A binder for this site on the DUF2237 domain-containing protein has to satisfy two kinds of chemistry at once. Loops present aromatic and aliphatic side chains that favor burial, while the helical part of the site presents charged and polar groups that need water or a suitable partner.

Target sequence: MSKSLNVFKQPLTLHSTTPLTGYLRTGYCEVPASDFGNHAIAAEVTEEFLDFTAKQGNDLRPIPGMKGGCKWCLCASRWLEAFEARERDPSGEKIVPKVWLSATNEKALGKVRLEDLRAFAVDGKE

Starting nanobody (VHH): EVQLVESGGGLVQPGGSLTLSCAASGFTFSLYDMAWYRQAPGKKRELVAGVSPDGDTGYMDSVKGRFTISRDNAKNSVYLQMNSLRAEDTAVYYCAARDHILPRPEFDYWGQGTLVTVSS

Structure prediction before any mutation:
Amino acid sequence: MSKSLNVFKQPLTLHSTTPLTGYLRTGYCEVPASDFGNHAIAAEVTEEFLDFTAKQGNDLRPIPGMKGGCKWCLCASRWLEAFEARERDPSGEKIVPKVWLSATNEKALGKVRLEDLRAFAVDGKE
Amino acid sequence: EVQLVESGGGLVQPGGSLTLSCAASGFTFSLYDMAWYRQAPGKKRELVAGVSPDGDTGYMDSVKGRFTISRDNAKNSVYLQMNSLRAEDTAVYYCAARDHILPRPEFDYWGQGTLVTVSS
């Protein structure tokens, strides 16, 4: 069980073990002090996101098994980058990864507003 | 061959300031997290500050508000501005680099270090 808190100040839940994600490779989006990238956002990436973020210099496709539908603990600023570009990108909102709020570390809120995350959340009515 | 070359270390009085520089070569700098670590005599090496390729930063608690890390991707360089220096900041400071794509705690490359002495 993770000691970290999610965006609701509740215990952080598991995001994915297939692929095994997270900065500490525990499947949780834990963000210790050494995680300067703030990989707090429990995301499900899309092919459109992978293309978009690669154009921004963040090519994730070399990660084994990385493709649309993969769960990954994303850098908060890269999620925000996609969110802010969604109205001008030809693929529209498809470039913005879905998020699991219960698995998203509260440290994401230092970069991204909760209401913006909620707009792309899979969970959060629970 | 990867090289990280630190400079800017020296003797400084308490309350003073110092800027450390690290020049990097042998890898695609814009794809790497950069960090400063320090090691005082008899102590374990500890993370001081880091910066991602996107400019996101992190600091150890004892240096927050006093130290600022920055990077210049055009010059393949990372800097540590150290203000309000204290005796406990005395250490050898090391530049370190790791590939950003697979985020993890371990660093791949390390410099030789530069000594900072804070003493009256």

All structures and outcomes here are computed predictions, and none is an experimental measurement. Numbering runs sequentially along each chain and follows no antibody scheme.

In the starting model, the binder's A35, L47, R98 and F107 gather around target F36. CDR3 also lies against target Y23, H39 and I63, while CDR2 aspartates pair with target R78 and K111. Each variant is made from, and compared with, the best design so far.

The first variant combines G58D, at a CDR2 glycine that grazes target F36, with R104K, at a CDR3 residue whose backbone hydrogen-bonds to target Y23. It is predicted to bind far worse. No reliable bound arrangement emerges. A carboxylate beside the phenyl ring may be costly, but either substitution could be responsible.

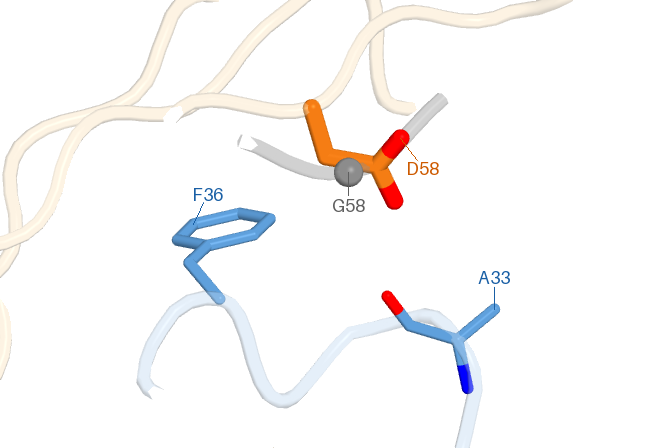
G58D beside target A33 and F36, with the old side chain gray, the new one orange and target residues blue. Here and below, any dashes link polar atoms that lie close in one sampled model; the text counts only contacts that most of the models share.

I101V shortens a CDR3 isoleucine touching target I63, and P103I replaces a proline that lies against target Y23 and H39 and bonds through its backbone to R25. Predicted affinity is lower. The valine meets target N58 instead of I63, while I103 keeps the proline's partners and adds target W72. Binder L102 trades its contact with target I63 for a backbone bond to R25, and binder R104 loses its backbone bond to target Y23. The loop seems to settle into a less favorable position, which could be due to either substitution.

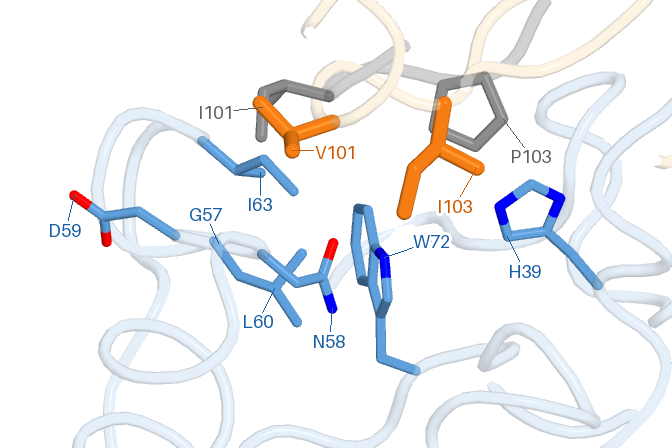
I101V and P103I near target H39, N58, I63 and W72.

G50Y puts a tyrosine at another CDR2 glycine on the edge of target F36. Predicted affinity is much lower, and the nanobody cannot be placed with confidence. The glycine probably leaves room for the target's ring that a large side chain would take up.

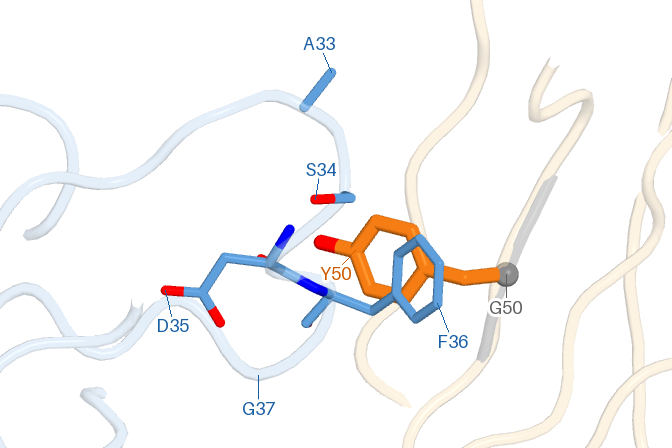
G50Y, laid onto the earlier design's pose, near target S34, D35 and F36.

R104W changes the CDR3 arginine that meets target Y23 through its backbone. This variant is predicted to bind far worse and has no dependable pose. Tryptophan could make the same backbone bond, so the contacts do not explain the loss; an effect on loop shape is possible.

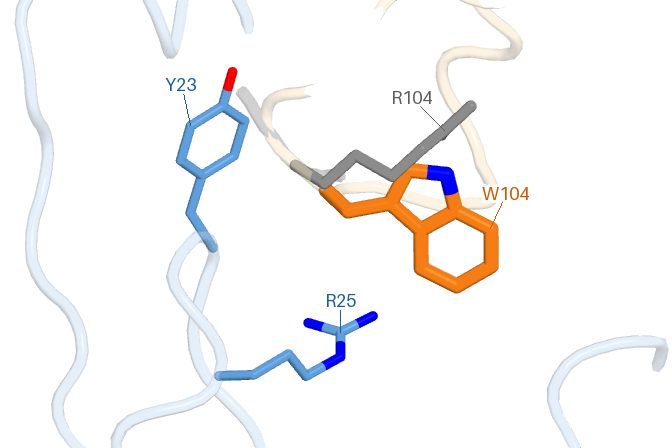
R104W with target Y23 and R25.

I101P replaces the CDR3 isoleucine that rests on target I63. Predicted affinity is higher, and this becomes the best design so far. The proline lies against target N58, and binder H100 gains a hydrogen bond to target R78. Proline restricts the backbone, which may hold the loop in a shape that suits the site.

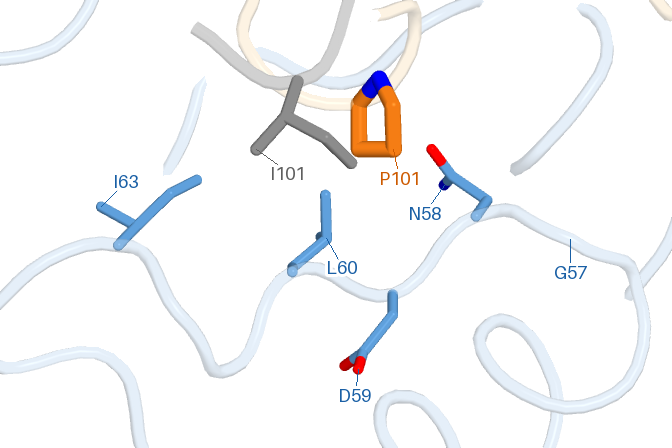
I101P among target N58, D59, L60 and I63.

L102K and P103I change a leucine touching target I63 and a proline that now sits against target Y23, H39 and W72, its backbone bonded to R25. The pair is predicted to bind much worse. Isoleucine keeps the proline's partners, but lysine leaves I63 and forms a backbone bond to R25. Hydrogen bonds from binder D56 to target S77 and from binder H100 to target R78 disappear. A charged side chain may be a poor replacement on this nonpolar patch, though its effect is not isolated.

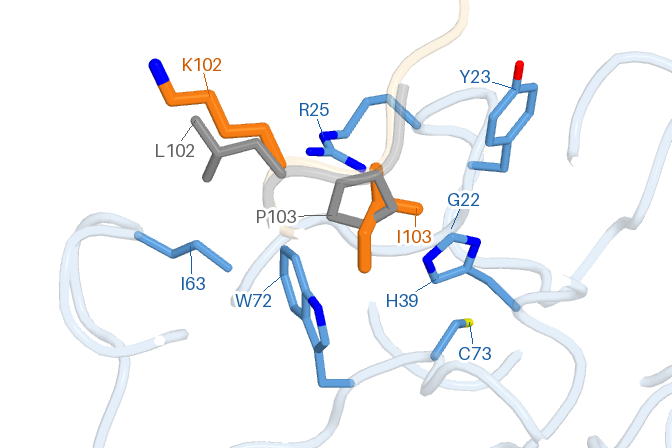
L102K and P103I near target Y23, R25, H39, I63 and W72.

D54Y replaces an aspartate that hydrogen-bonds to target S77 and forms a salt bridge with R78, while P101H replaces the proline on target N58. Predicted affinity is far lower. The tyrosine contacts S77 and hydrogen-bonds to R78, the histidine bonds to the backbone of target D59, and binder H100 loses its bond to R78. The new bonds apparently fail to offset a cost that could lie in the tyrosine's bulk or in a looser CDR3.

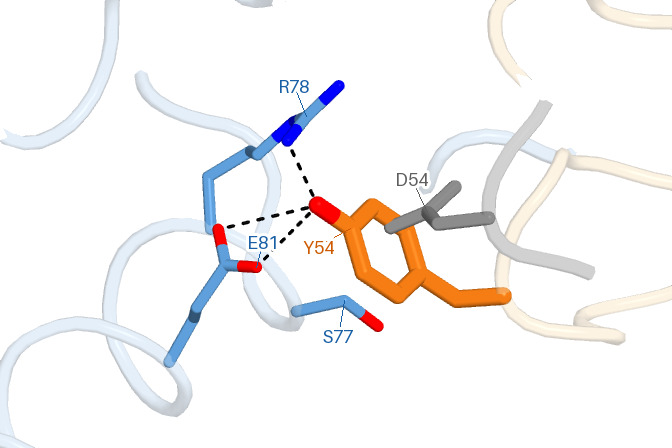
D54Y against target S77, R78 and E81.

P103I alone alters the proline seated on target Y23, H39 and W72. The variant is predicted to bind worse. Those contacts and the backbone bond to target R25 persist, and binder L102 also bonds to R25, while binder H100 releases target R78. With the local partners unchanged, proline's advantage probably lies in its ring shape and backbone constraint.

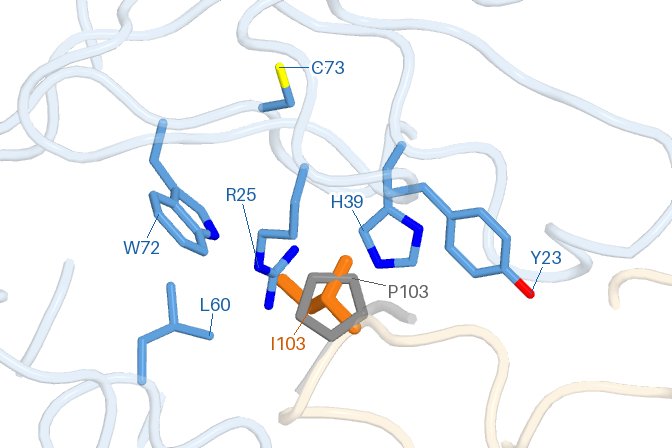
P103I with target Y23, R25, H39 and W72.

G50L and V51L enlarge neighboring CDR2 residues that only brush target F36. Predicted affinity is much lower, and the model finds no convincing complex. As with G50Y, crowding at position 50 is a likely cause, although V51L may contribute.

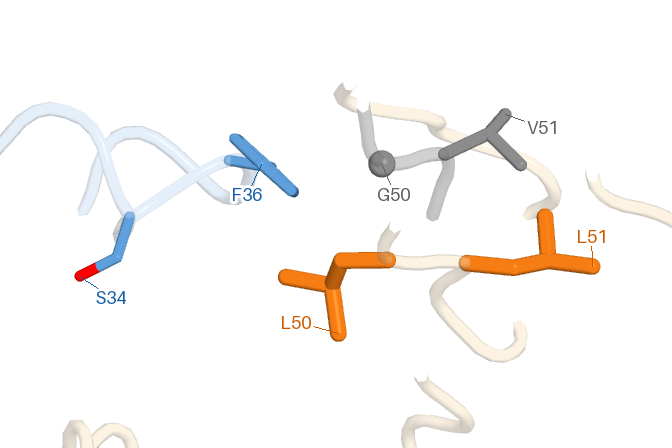
G50L and V51L beside target S34 and F36.

R98Y and P105Q both change CDR3 residues lying against target Y23; the arginine also hydrogen-bonds to it and touches target F36. The result is predicted to bind far worse, with a pose too uncertain to interpret. Losing an arginine that spans both rings could explain this, but so could losing the proline.

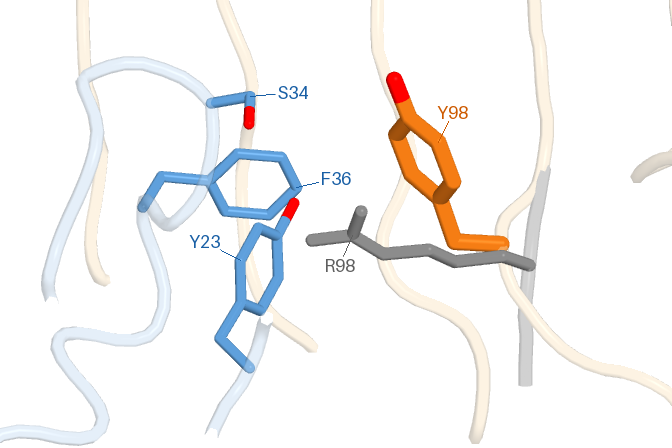
R98Y, laid onto the earlier design's pose, with target Y23, S34 and F36.

D54M removes the aspartate paired with target S77 and R78, and G58S adds a small hydroxyl side chain at the fringe of target F36. This variant is predicted to bind better, and both substitutions are carried forward. Methionine lies along target S77, R78 and E81. Serine hydrogen-bonds to the backbone of target A33 and contacts F36, a ring that binder L47 also regains. A neutral, flexible chain may suit a helical surface bearing both charges, and serine seems small enough to fit beside the ring. Neither can be credited alone.

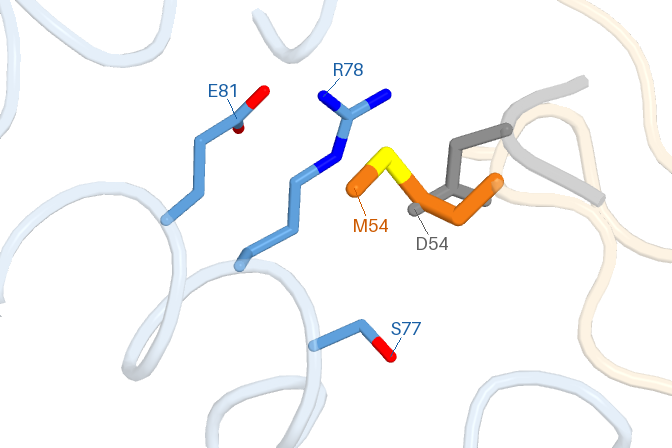
D54M alongside target S77, R78 and E81.

D56S changes the aspartate that hydrogen-bonds to target S77 and pairs with K111, and P101S changes the proline on target N58. Predicted affinity is lower. S56 makes neither polar interaction, and although S101 still reaches N58, binder P103 loses contact with target W72. The missing salt bridge and a more flexible loop are both plausible causes.

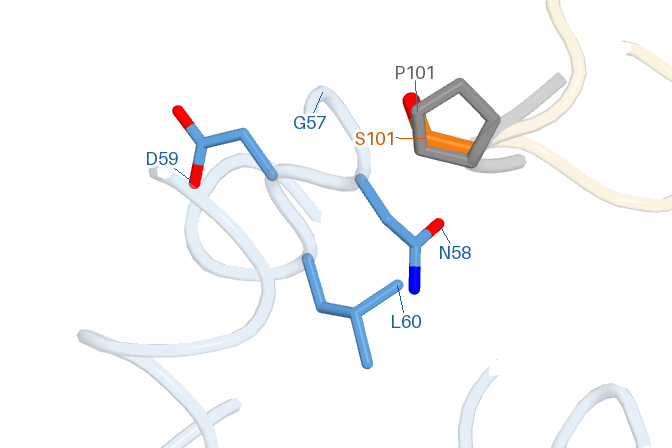
P101S near target G57, N58, D59 and L60.

P53R and P105N replace a CDR2 proline that skims target R78 and the CDR3 proline on target Y23. The variant is predicted to bind much worse. The arginine finds no stable partner, while the asparagine keeps Y23 and hydrogen-bonds to target S34. Binder L31, H100 and P101 lose their contacts with target G57, R78 and N58, respectively, which suggests that the loops shift when these prolines go.

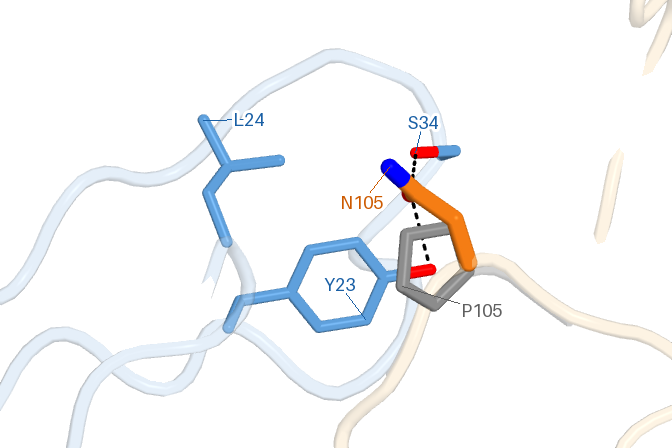
P105N with target Y23, L24 and S34.

P101I restores the original isoleucine in place of the proline on target N58, and P105A trims the proline on target Y23. Predicted affinity is far lower. The isoleucine touches target N58 and L60, but the alanine hardly reaches Y23, and binder P103 and H100 lose target W72 and R78, respectively. Reduced loop rigidity and poorer cover of the tyrosine may both matter.

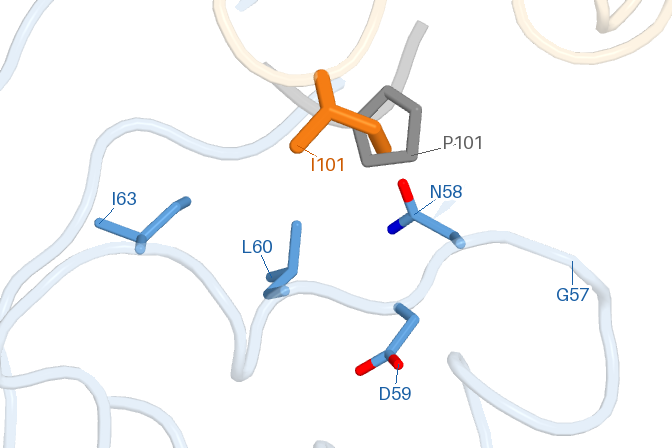
P101I among target N58, L60 and I63.

Pairing P101I with P103I exchanges the proline on target N58 and the one on target H39 and W72. This too is predicted to bind far worse. I103 keeps the proline's contacts and adds target Y23, but I101 makes only glancing contact, and binder L31, H100 and L102 lose interactions. The pattern fits a role for these prolines in positioning the surrounding loop.

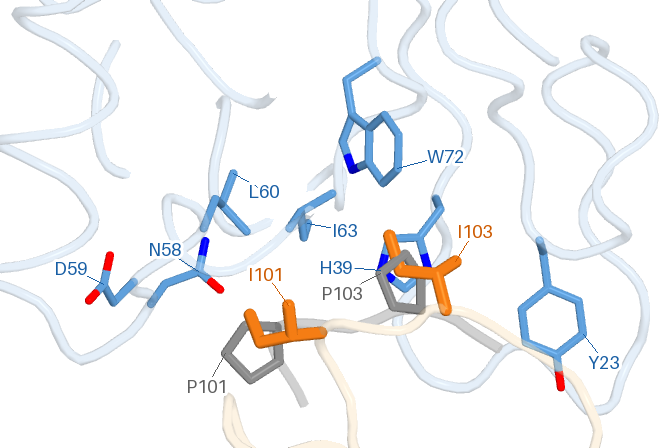
P101I and P103I near target Y23, H39, N58, I63 and W72.

D99Y changes a CDR3 aspartate with no persistent target contact, and H100A removes the histidine bonded to target R78. Predicted affinity is higher, and both substitutions are kept. The tyrosine has no regular partner either, the alanine just grazes target H39, and binder S52 gains contact with target F36. These contacts do not readily explain the gain, but they show that the histidine's hydrogen bond is dispensable here.

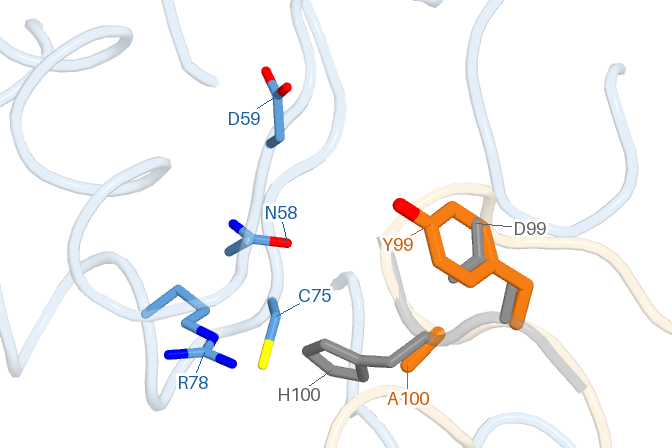
D99Y and H100A with target N58, D59, C75 and R78.

On this new background, P103I again replaces the proline that touches target H39 and W72 and bonds through its backbone to R25. It is predicted to bind worse. Isoleucine retains these interactions and adds target Y23, and binder L102 gains a backbone bond to R25, but binder R104 loses its backbone bond to Y23. The extra contact probably does not make up for the altered loop geometry.

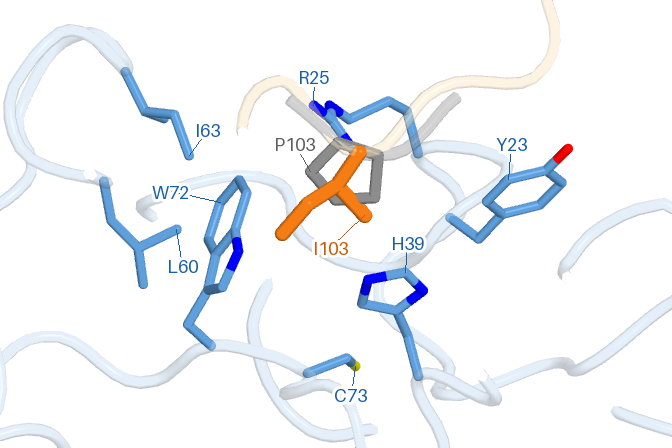
P103I beside target Y23, R25, H39 and W72.

The best design overall carries D54M, G58S, D99Y, H100A and I101P. It is predicted to bind far better than the starting nanobody, and its interface is modelled with confidence.

Final sequence: EVQLVESGGGLVQPGGSLTLSCAASGFTFSLYDMAWYRQAPGKKRELVAGVSPMGDTSYMDSVKGRFTISRDNAKNSVYLQMNSLRAEDTAVYYCAARYAPLPRPEFDYWGQGTLVTVSS

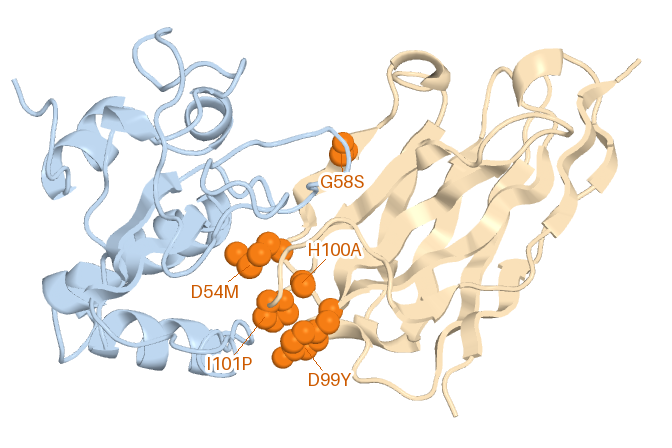
The whole final complex, with the target pale blue, the binder pale orange and the side chains that differ from the start as orange spheres.

The predictions favor a binder that surrounds target F36 without crowding it. Binder D33, A35, L47, S52, S58 and F107 provide that enclosure, with glycine at position 50, while R98, P105 and the backbone of R104 hold target Y23. In CDR3 the predictions favor proline at 101 and at 103, each supported by single substitutions, with the latter seated on target H39 and W72. At the helical edge they favor aspartate at 56 for target S77 and K111, and methionine at 54 along target R78 and E81, although both preferences rest on paired substitutions.

They disfavor bulk at position 50, tryptophan at 104 and isoleucine at 103. Variants that replace binder R98, L102 or P105 also have much lower predicted affinity, though none of these positions is changed alone. Added hydrogen bonds or contacts are a poor guide on this target when they come at the expense of a CDR3 proline.